# Designing a minibinder for an SMI1/KNR4 family protein

The target is an SMI1/KNR4 family protein. Its binding site consists mostly of loops, mixing acidic, basic and nonpolar residues.

Target sequence: MTRFQRIQASVPAGVVLPDALRRLCDYLDETDYPISGCMRLRPDDYGGLLAWFDGDATMAAQFACFGAGPDGSLIAFWLLGDTDARQAPVVHLDSEASNNRVLAKNFEDFLLLFGIGYDELGFADLNQPPDDPGSAENLRAWLHVEFGLTCPATGASIVEEANRACPDIQHAIDAWLRNRYGEET

Starting 66-residue minibinder: MRLKLDIDISKYTDEEIFDYLFEKYYDEFVETVKRNMGDGFDEEFKQYQFKKVVDRWLAQERKKAQ

Structure prediction before any mutation:
């Protein structure tokens, strides 16, 4: 099975993943490109979301995970009650639960972030340029040829648009915590 | 991965706390990287990532102590 096929098999039943994710996964496999932004694209076939949500399978099923970082942080589509992930926001779920954020309003904007060259997508100040943009030069060139995309120098416009267009993931997590444990942040 | 200390961190430098956490947790962190990201990362990458995890954790812990 390809990486994309394993990701598709690991997401909730009926989730429609963007074809651009398949094309990216195939490119990363063909070129042996291990990570960008400190995230490896991979299936959640080891219970990452379920552990993140402390065993709440209903809440875990609200996400379609397609990546993980070294500390156990996750990158996922936030389904918002819709199995069509092609327009879903992309979120970072911090392993320590203190820095959850919407990275991109959709997967196309995520592709732009993935190609800018940040050493961390989940923890960097995405309004600033990356320290080493040259690290992603080949990925950016491929994104341009494959999708006609031109990565910006920073994630500033992408983050601003995600914040404007999407619900607040930290607010949603705080609400879940209150309902499950009777606590606030 | 969760880091914990049962000592008063206000008495120690960041380097002293890092060295202690490295001795205590680094082997577990290496297994966490393997579980979450698979093989194919050298020691320099893993040590760099561990330092980032410790630095974020310590910044939060020092904020709580104020």
């Amino acid at each position: 099975m390809t990486r994309f096929q394993r990701i598709q098999a690991s997401v909730p039943a009926g989730v429609v993943l963007p074809d651009a994710l398949r094309r990216l996964c195939d490119y990363l496999d063909e070129t042996d490109y291990p990570i960008s932004g400190c995230m490896r694209l991979r299936p959640d076939d080891y219970g990452g979301l379920l552990a993140w949500f402390d065993g709440d399978a209903t809440m875990a099923a609200q996400f379609a995970c397609f990546g993980a970082g070294p500390d156990g942080s996750l990158i996922a589509f936030w389904l918002l009650g819709d199995t069509d992930a092609r327009q879903a926001p992309v979120v970072h779920l911090d392993s320590e639960a203190s820095n959850n954020r919407v990275l991109a309003k959709n997967f196309e904007d995520f592709l732009l972030l993935f190609g800018i060259g940040y050493d961390e997508l989940g923890f960097a100040d995405l309004n600033q340029p990356p320290d080493d943009p040259g690290s992603a030069e080949n990925l950016r060139a491929w994104l341009h040829v494959e999708f006609g995309l031109t990565c910006p120098a920073t994630g500033a416009s992408i983050v601003e648009e995600a914040n404007r267009a999407c619900p607040d993931i930290q607010h949603a997590i705080d609400a879940w915590l209150r309902n499950r444990y009777g606590e606030e942040t | 991965m969760r880091l914990k200390l049962d000592i008063d961190i206000s008495k120690y430098t960041d380097e002293e706390i890092f060295d202690y956490l490295f001795e205590k947790y680094y082997d577990e962190f290496v297994e966490t990287v393997k579980r979450n990201m698979g093989d194919g990362f050298d020691e320099e990458f893993k040590q760099y990532q561990f330092k980032k995890v410790v630095d974020r954790w310590l910044a939060q812990e020092r904020k709580k102590a104020q």

All structures and outcomes here come from computation, not from experiment.

Initially, the binder's first helix sets F29, V33 and M37 against target P70, while its R35 and N36 hydrogen-bond to target R42. On the second helix, K52 forms salt bridges with target D119 and E120, and R56 with target D71 and E120. Each mutant is built from, and compared with, the best design so far, called the working design.

## 1. M1H, F29W, R56V

What happens when the binder takes M1H, F29W and R56V?

Result: Predicted affinity falls sharply, and the mutant cannot be placed reliably. Previously, M1 hydrogen-bonded to target D71, F29 touched target P70, and R56 paired with two target acids. Valine cannot form salt bridges, a plausible cause, though any of the substitutions may contribute.

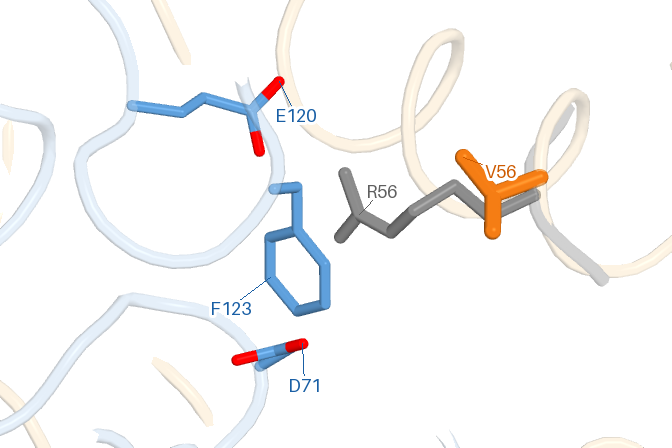
R56V laid onto the earlier pose near target D71, E120 and F123, with the old side chain gray, the new one orange and target residues blue. In every panel, a dashed line is a polar contact in that particular model; the text goes by what most predictions agree on, which may be fewer bonds.

## 2. R35P, N36F, K52R

How do R35P and N36F in the first helix fare with K52R in the second?

Result: The mutant is far inferior by the score. No dependable pose shows what becomes of the bonds to target R42, Y46, D119 and E120. Arginine preserves the charge at position 52, but proline may distort the helix and phenylalanine may crowd the site.

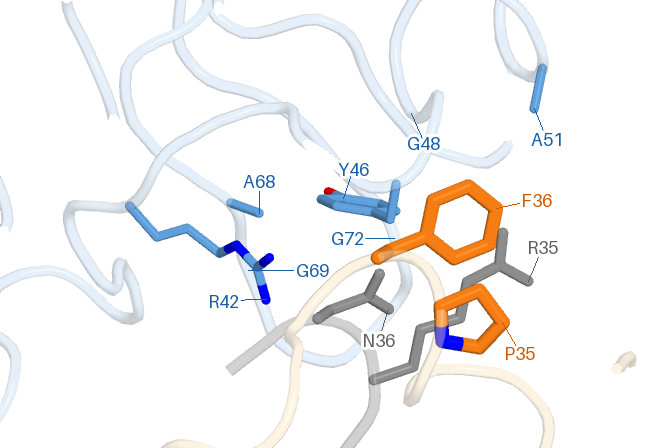
N36F and R35P near target R42, Y46, A68 and G69.

## 3. V33F, R35D

What follows from V33F and R35D, both in the first helix?

Result: Predicted affinity is about level, so the working design stays. F33 rests on target P70 as valine did. D35 loses target Y46 but keeps its backbone hydrogen bond to target R42, suggesting that arginine is dispensable here. Elsewhere, the binder gains contacts with target E96 and A68 and loses one with target I35.

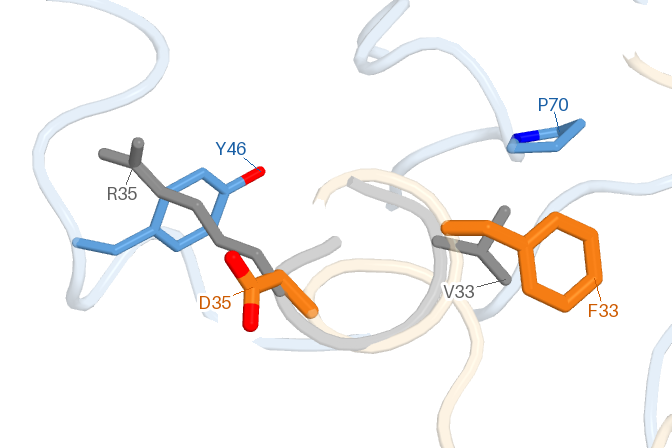
R35D and V33F with target Y46 and P70.

## 4. M1K, N36W

What do lysine at the binder's N-terminus and tryptophan at position 36 bring?

Result: By the model, this mutant is less likely to bind. W36 keeps the backbone bond to target R42 and spreads across target Y46, G48, A68, G72 and L74. K1 loses the backbone bond to target D71 and only grazes target E96. Added packing does not guarantee a better design.

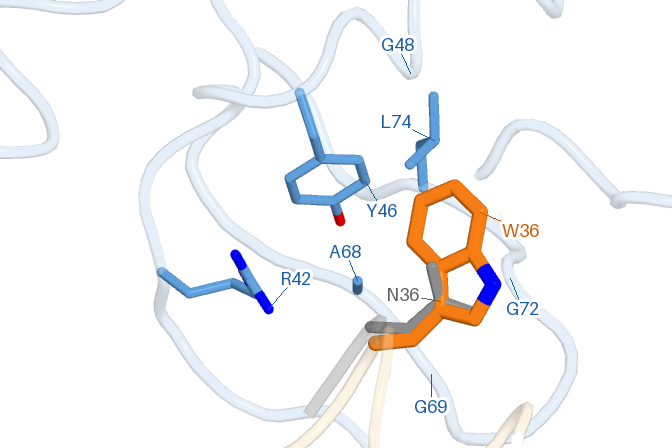
N36W among target R42, Y46, G48, A68, G72 and L74.

## 5. M37N, V53E

How does the binder respond to two polar substitutions, M37N and V53E?

Result: Predicted affinity drops steeply, with no trustworthy pose. M37 had nestled against target R40, G69 and P70, packing that the shorter, polar asparagine probably cannot reproduce. V53 had brushed target D71, which might repel a glutamate.

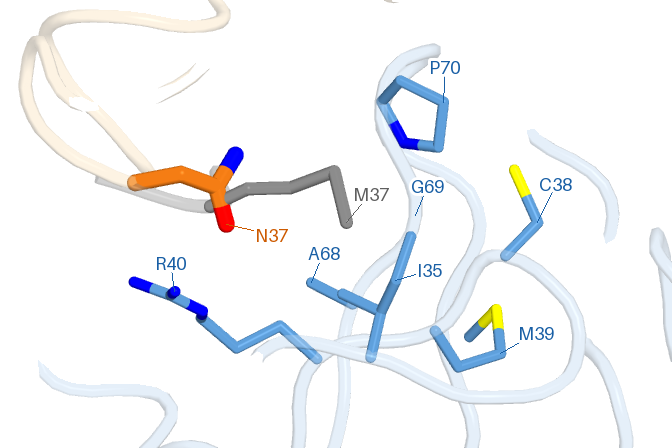
M37N laid onto the earlier pose beside target I35, R40, G69 and P70.

## 6. R35E, R56E

What if binder R35 and R56 both become glutamate?

Result: Binding is far less likely, by the model, and the pose is uncertain. Mutant 3 tolerated an acid at position 35, so suspicion falls on R56E, which puts negative charge where arginine paired with target D71 and E120.

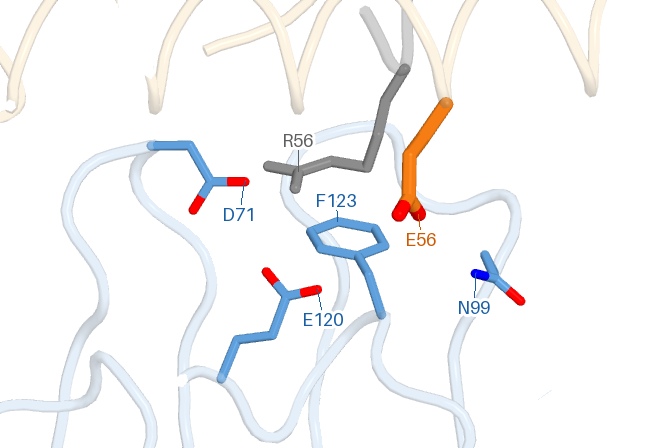
R56E with target D71, N99, E120 and F123.

## 7. R35Y, K52Y, R56H

How do the rings of R35Y, K52Y and R56H compare with the charged originals?

Result: The mutant is inferior by the score. Y35 still touches target Y46, Y52 lies against target E120 and F123, and H56 also meets F123. However, the hydrogen bonds from position 35 and the salt bridges from 52 and 56 vanish, and packing apparently does not compensate.

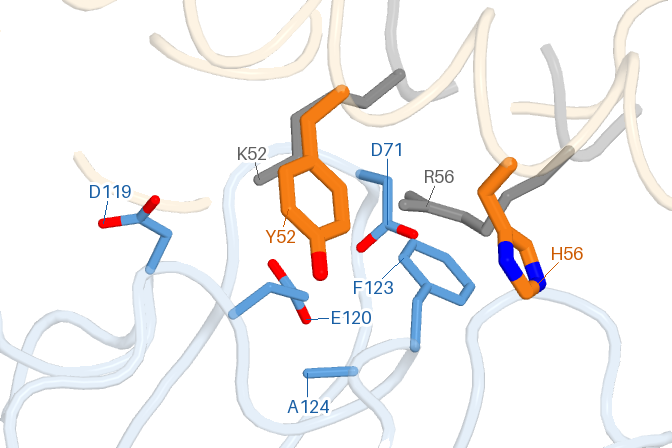
K52Y and R56H near target D71, D119, E120 and F123.

## 8. R35W, R56M

What comes of the hydrophobic pair R35W and R56M?

Result: Predicted affinity falls. W35 retains the backbone bond to target R42 but lets go of target Y46. M56 still contacts target F123, yet has no charge to offer target D71 and E120, which probably contributes.

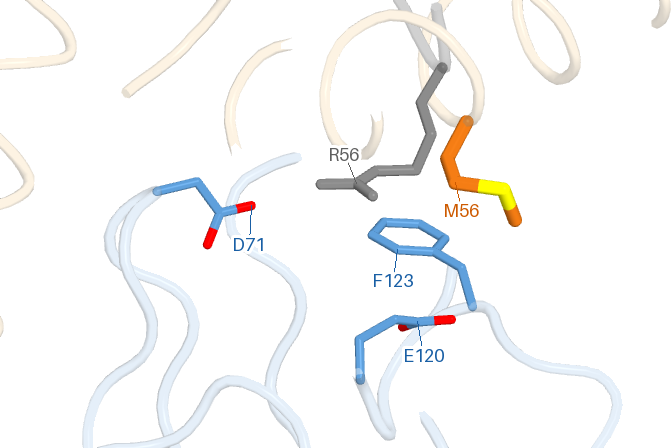
R56M beside target D71, E120 and F123.

## 9. N36L, K52E, Q60M

Where do N36L, K52E and Q60M take the design?

Result: It becomes far inferior by the score, without a reliable pose. N36 had bonded to target R42 through its backbone, and Q60 had no lasting contact. K52E is a likely culprit, since it reverses the charge facing target D119 and E120.

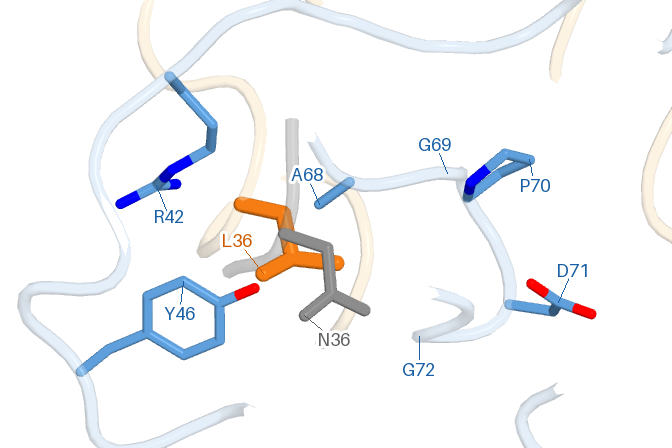
N36L laid onto the earlier pose near target R42, Y46, A68 and G69.

## 10. K52S, R56I

What is the effect of the uncharged pair K52S and R56I in the second helix?

Result: The model finds this mutant much less likely to bind and cannot settle on a placement. Neither side chain can form the earlier salt bridges with target D71, D119 and E120. Removing both charges seems very costly even without reversing them.

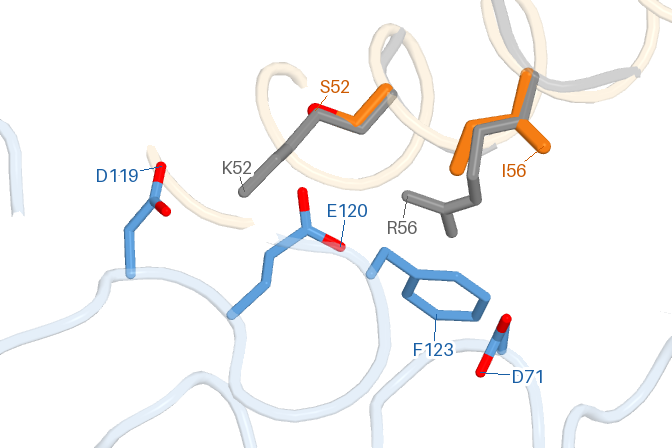
R56I and K52S laid onto the earlier pose by target D71, D119, E120 and F123.

## 11. V33W, N36I, F41R

How do V33W and N36I perform with F41R in the loop between the helices?

Result: Predicted affinity declines. W33 stays on target P70, while I36 trades its hydrogen bond to target R42 for packing against that residue and target A68. R41 gives up phenylalanine's contacts with target I35 and R40, and binder F45 and Q49 lose packing too. New contacts with target E96 and S98 apparently fall short of compensating.

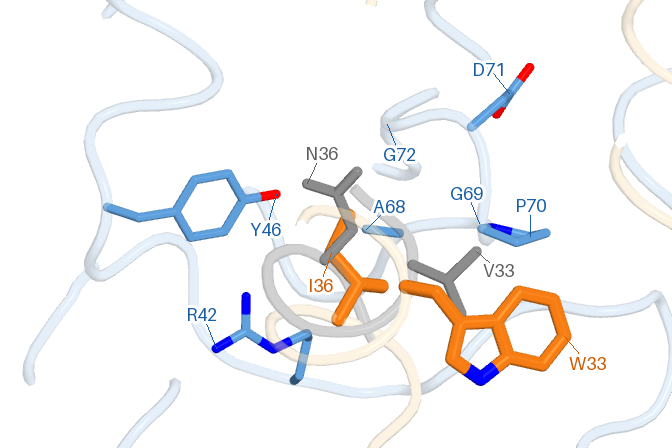
N36I and V33W with target R42, A68 and P70.

## 12. M37D, K52A

What happens with M37D in the first helix and K52A in the second?

Result: By the score, the mutant is far inferior, and no convincing pose emerges. Aspartate brings charge to where methionine covered target G69 and P70, while alanine cannot pair with target D119 or E120. Either change could explain the drop.

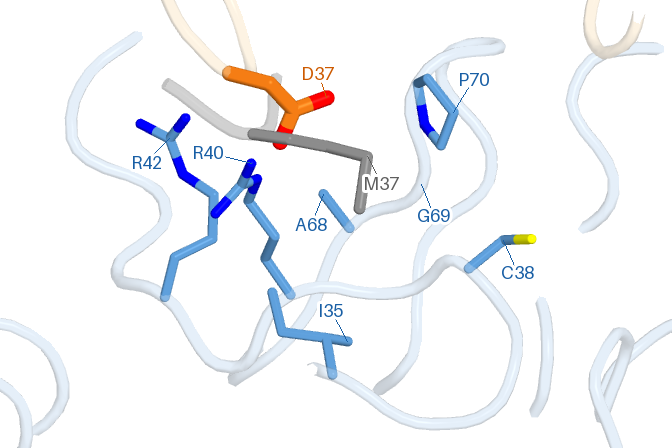
M37D near target I35, R40, G69 and P70.

## 13. R35K, R56M

What if R56M is paired with R35K?

Result: The mutant is less likely to bind, by the model. K35 preserves the charge, the backbone bond to target R42 and the packing against target Y46, though not the hydrogen bond to it. M56 again keeps only target F123. With position 35 so mildly changed, the missing salt bridges are the likelier cause.

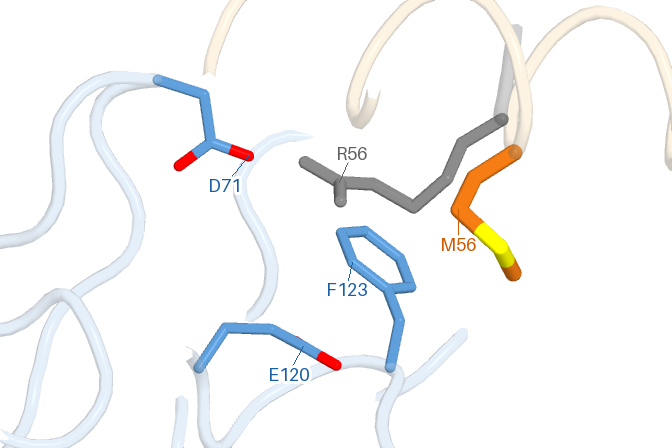
R56M with target D71, E120 and F123.

## 14. Y48L, Q60R

What do Y48L and Q60R do in the second helix?

Result: Predicted affinity rises, and this mutant becomes the working design. Where Q60 made no stable contact, R60 forms a salt bridge with target E96 and a hydrogen bond with target S98. These plausibly outweigh losing Y48's hydrogen bond to target D119 and K52's salt bridge to target E120, although neither substitution is tested alone.

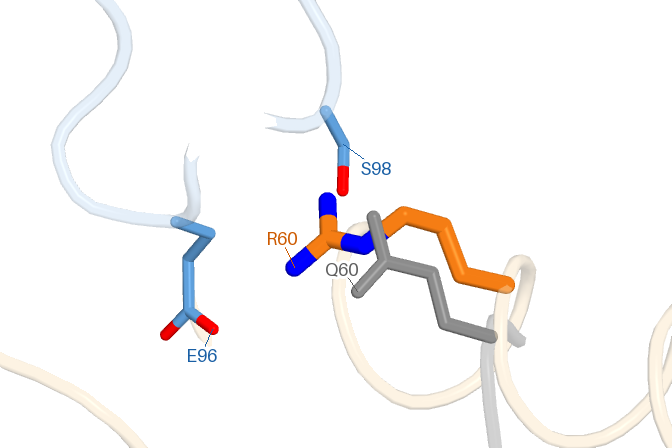
Q60R beside target E96 and S98.

## 15. F29K, F41M, Q49H

How does this working design respond to F29K, F41M and Q49H?

Result: The mutant is superior by the score, and all three substitutions carry forward. Position 29 exchanges packing against target P70 and D71 for a salt bridge with target E96. M41 loses target R40 and only skims target I35, while H49 keeps target P70 but loses target C38. Binder R2 gains hydrogen bonds to the backbone of target W52 and S95, and binder L3 settles against target E96. Closer engagement around that acid may explain the gain.

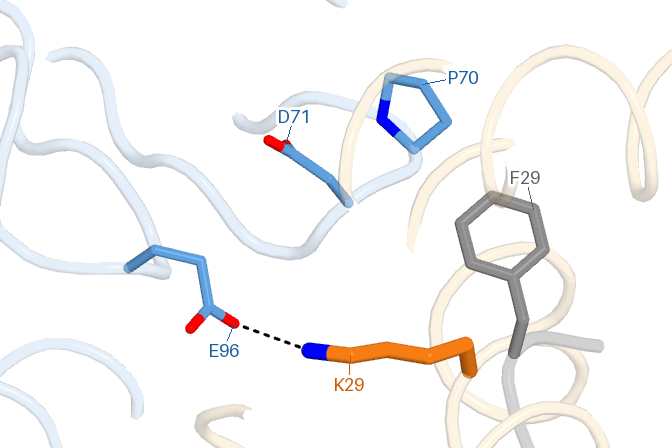
F29K near target P70, D71 and E96.

## 16. R2P, F45V, V53F

What follows from R2P near the N-terminus, with F45V and V53F in the second helix?

Result: Predicted affinity falls, so the working design stands. P2 still touches target E96 but cannot donate arginine's hydrogen bonds to target W52 and S95. V45 no longer reaches target P70, and F53 keeps target E96 but loses target D71. Binder K29's salt bridge also disappears, and a new backbone bond between binder M1 and target S95 seems insufficient to offset these losses.

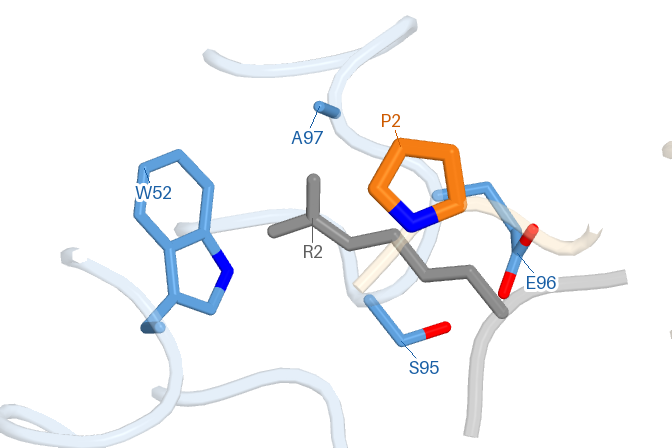
R2P with target W52, S95, E96 and A97.

## What this target wants

The best design is mutant 15, carrying F29K, F41M, Y48L, Q49H and Q60R. It is far superior to the start by the score, and its interface is predicted with confidence.

Final sequence: MRLKLDIDISKYTDEEIFDYLFEKYYDEKVETVKRNMGDGMDEEFKQLHFKKVVDRWLARERKKAQ

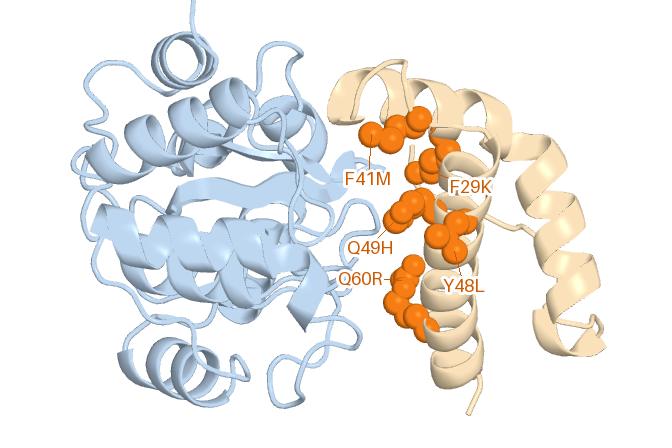
The final complex, with the target pale blue, the binder pale orange and side chains that differ from the start as orange spheres.

The predictions favor positive side chains facing the target's acids. In the final model, binder K52 pairs with target D119 and again with E120, while binder R56 pairs with target D71 and E120. Around target S95, E96 and S98, they favor long, basic residues at binder positions 2, 29 and 60, although R60 ends up only resting against S98.

They also favor nonpolar packing around target P70, supplied by binder V33, M37 and F45, with H49 alongside. Binder position 36 appears to suit a small polar residue, as asparagine hydrogen-bonds to the backbone of target G69, whereas position 35 seems more permissive.

Because substitutions always came in groups, these preferences are inferences. They argue against removing or reversing the charge at binder positions 52 and 56, putting a short polar residue at 37, or placing a bulky hydrophobic one at 36.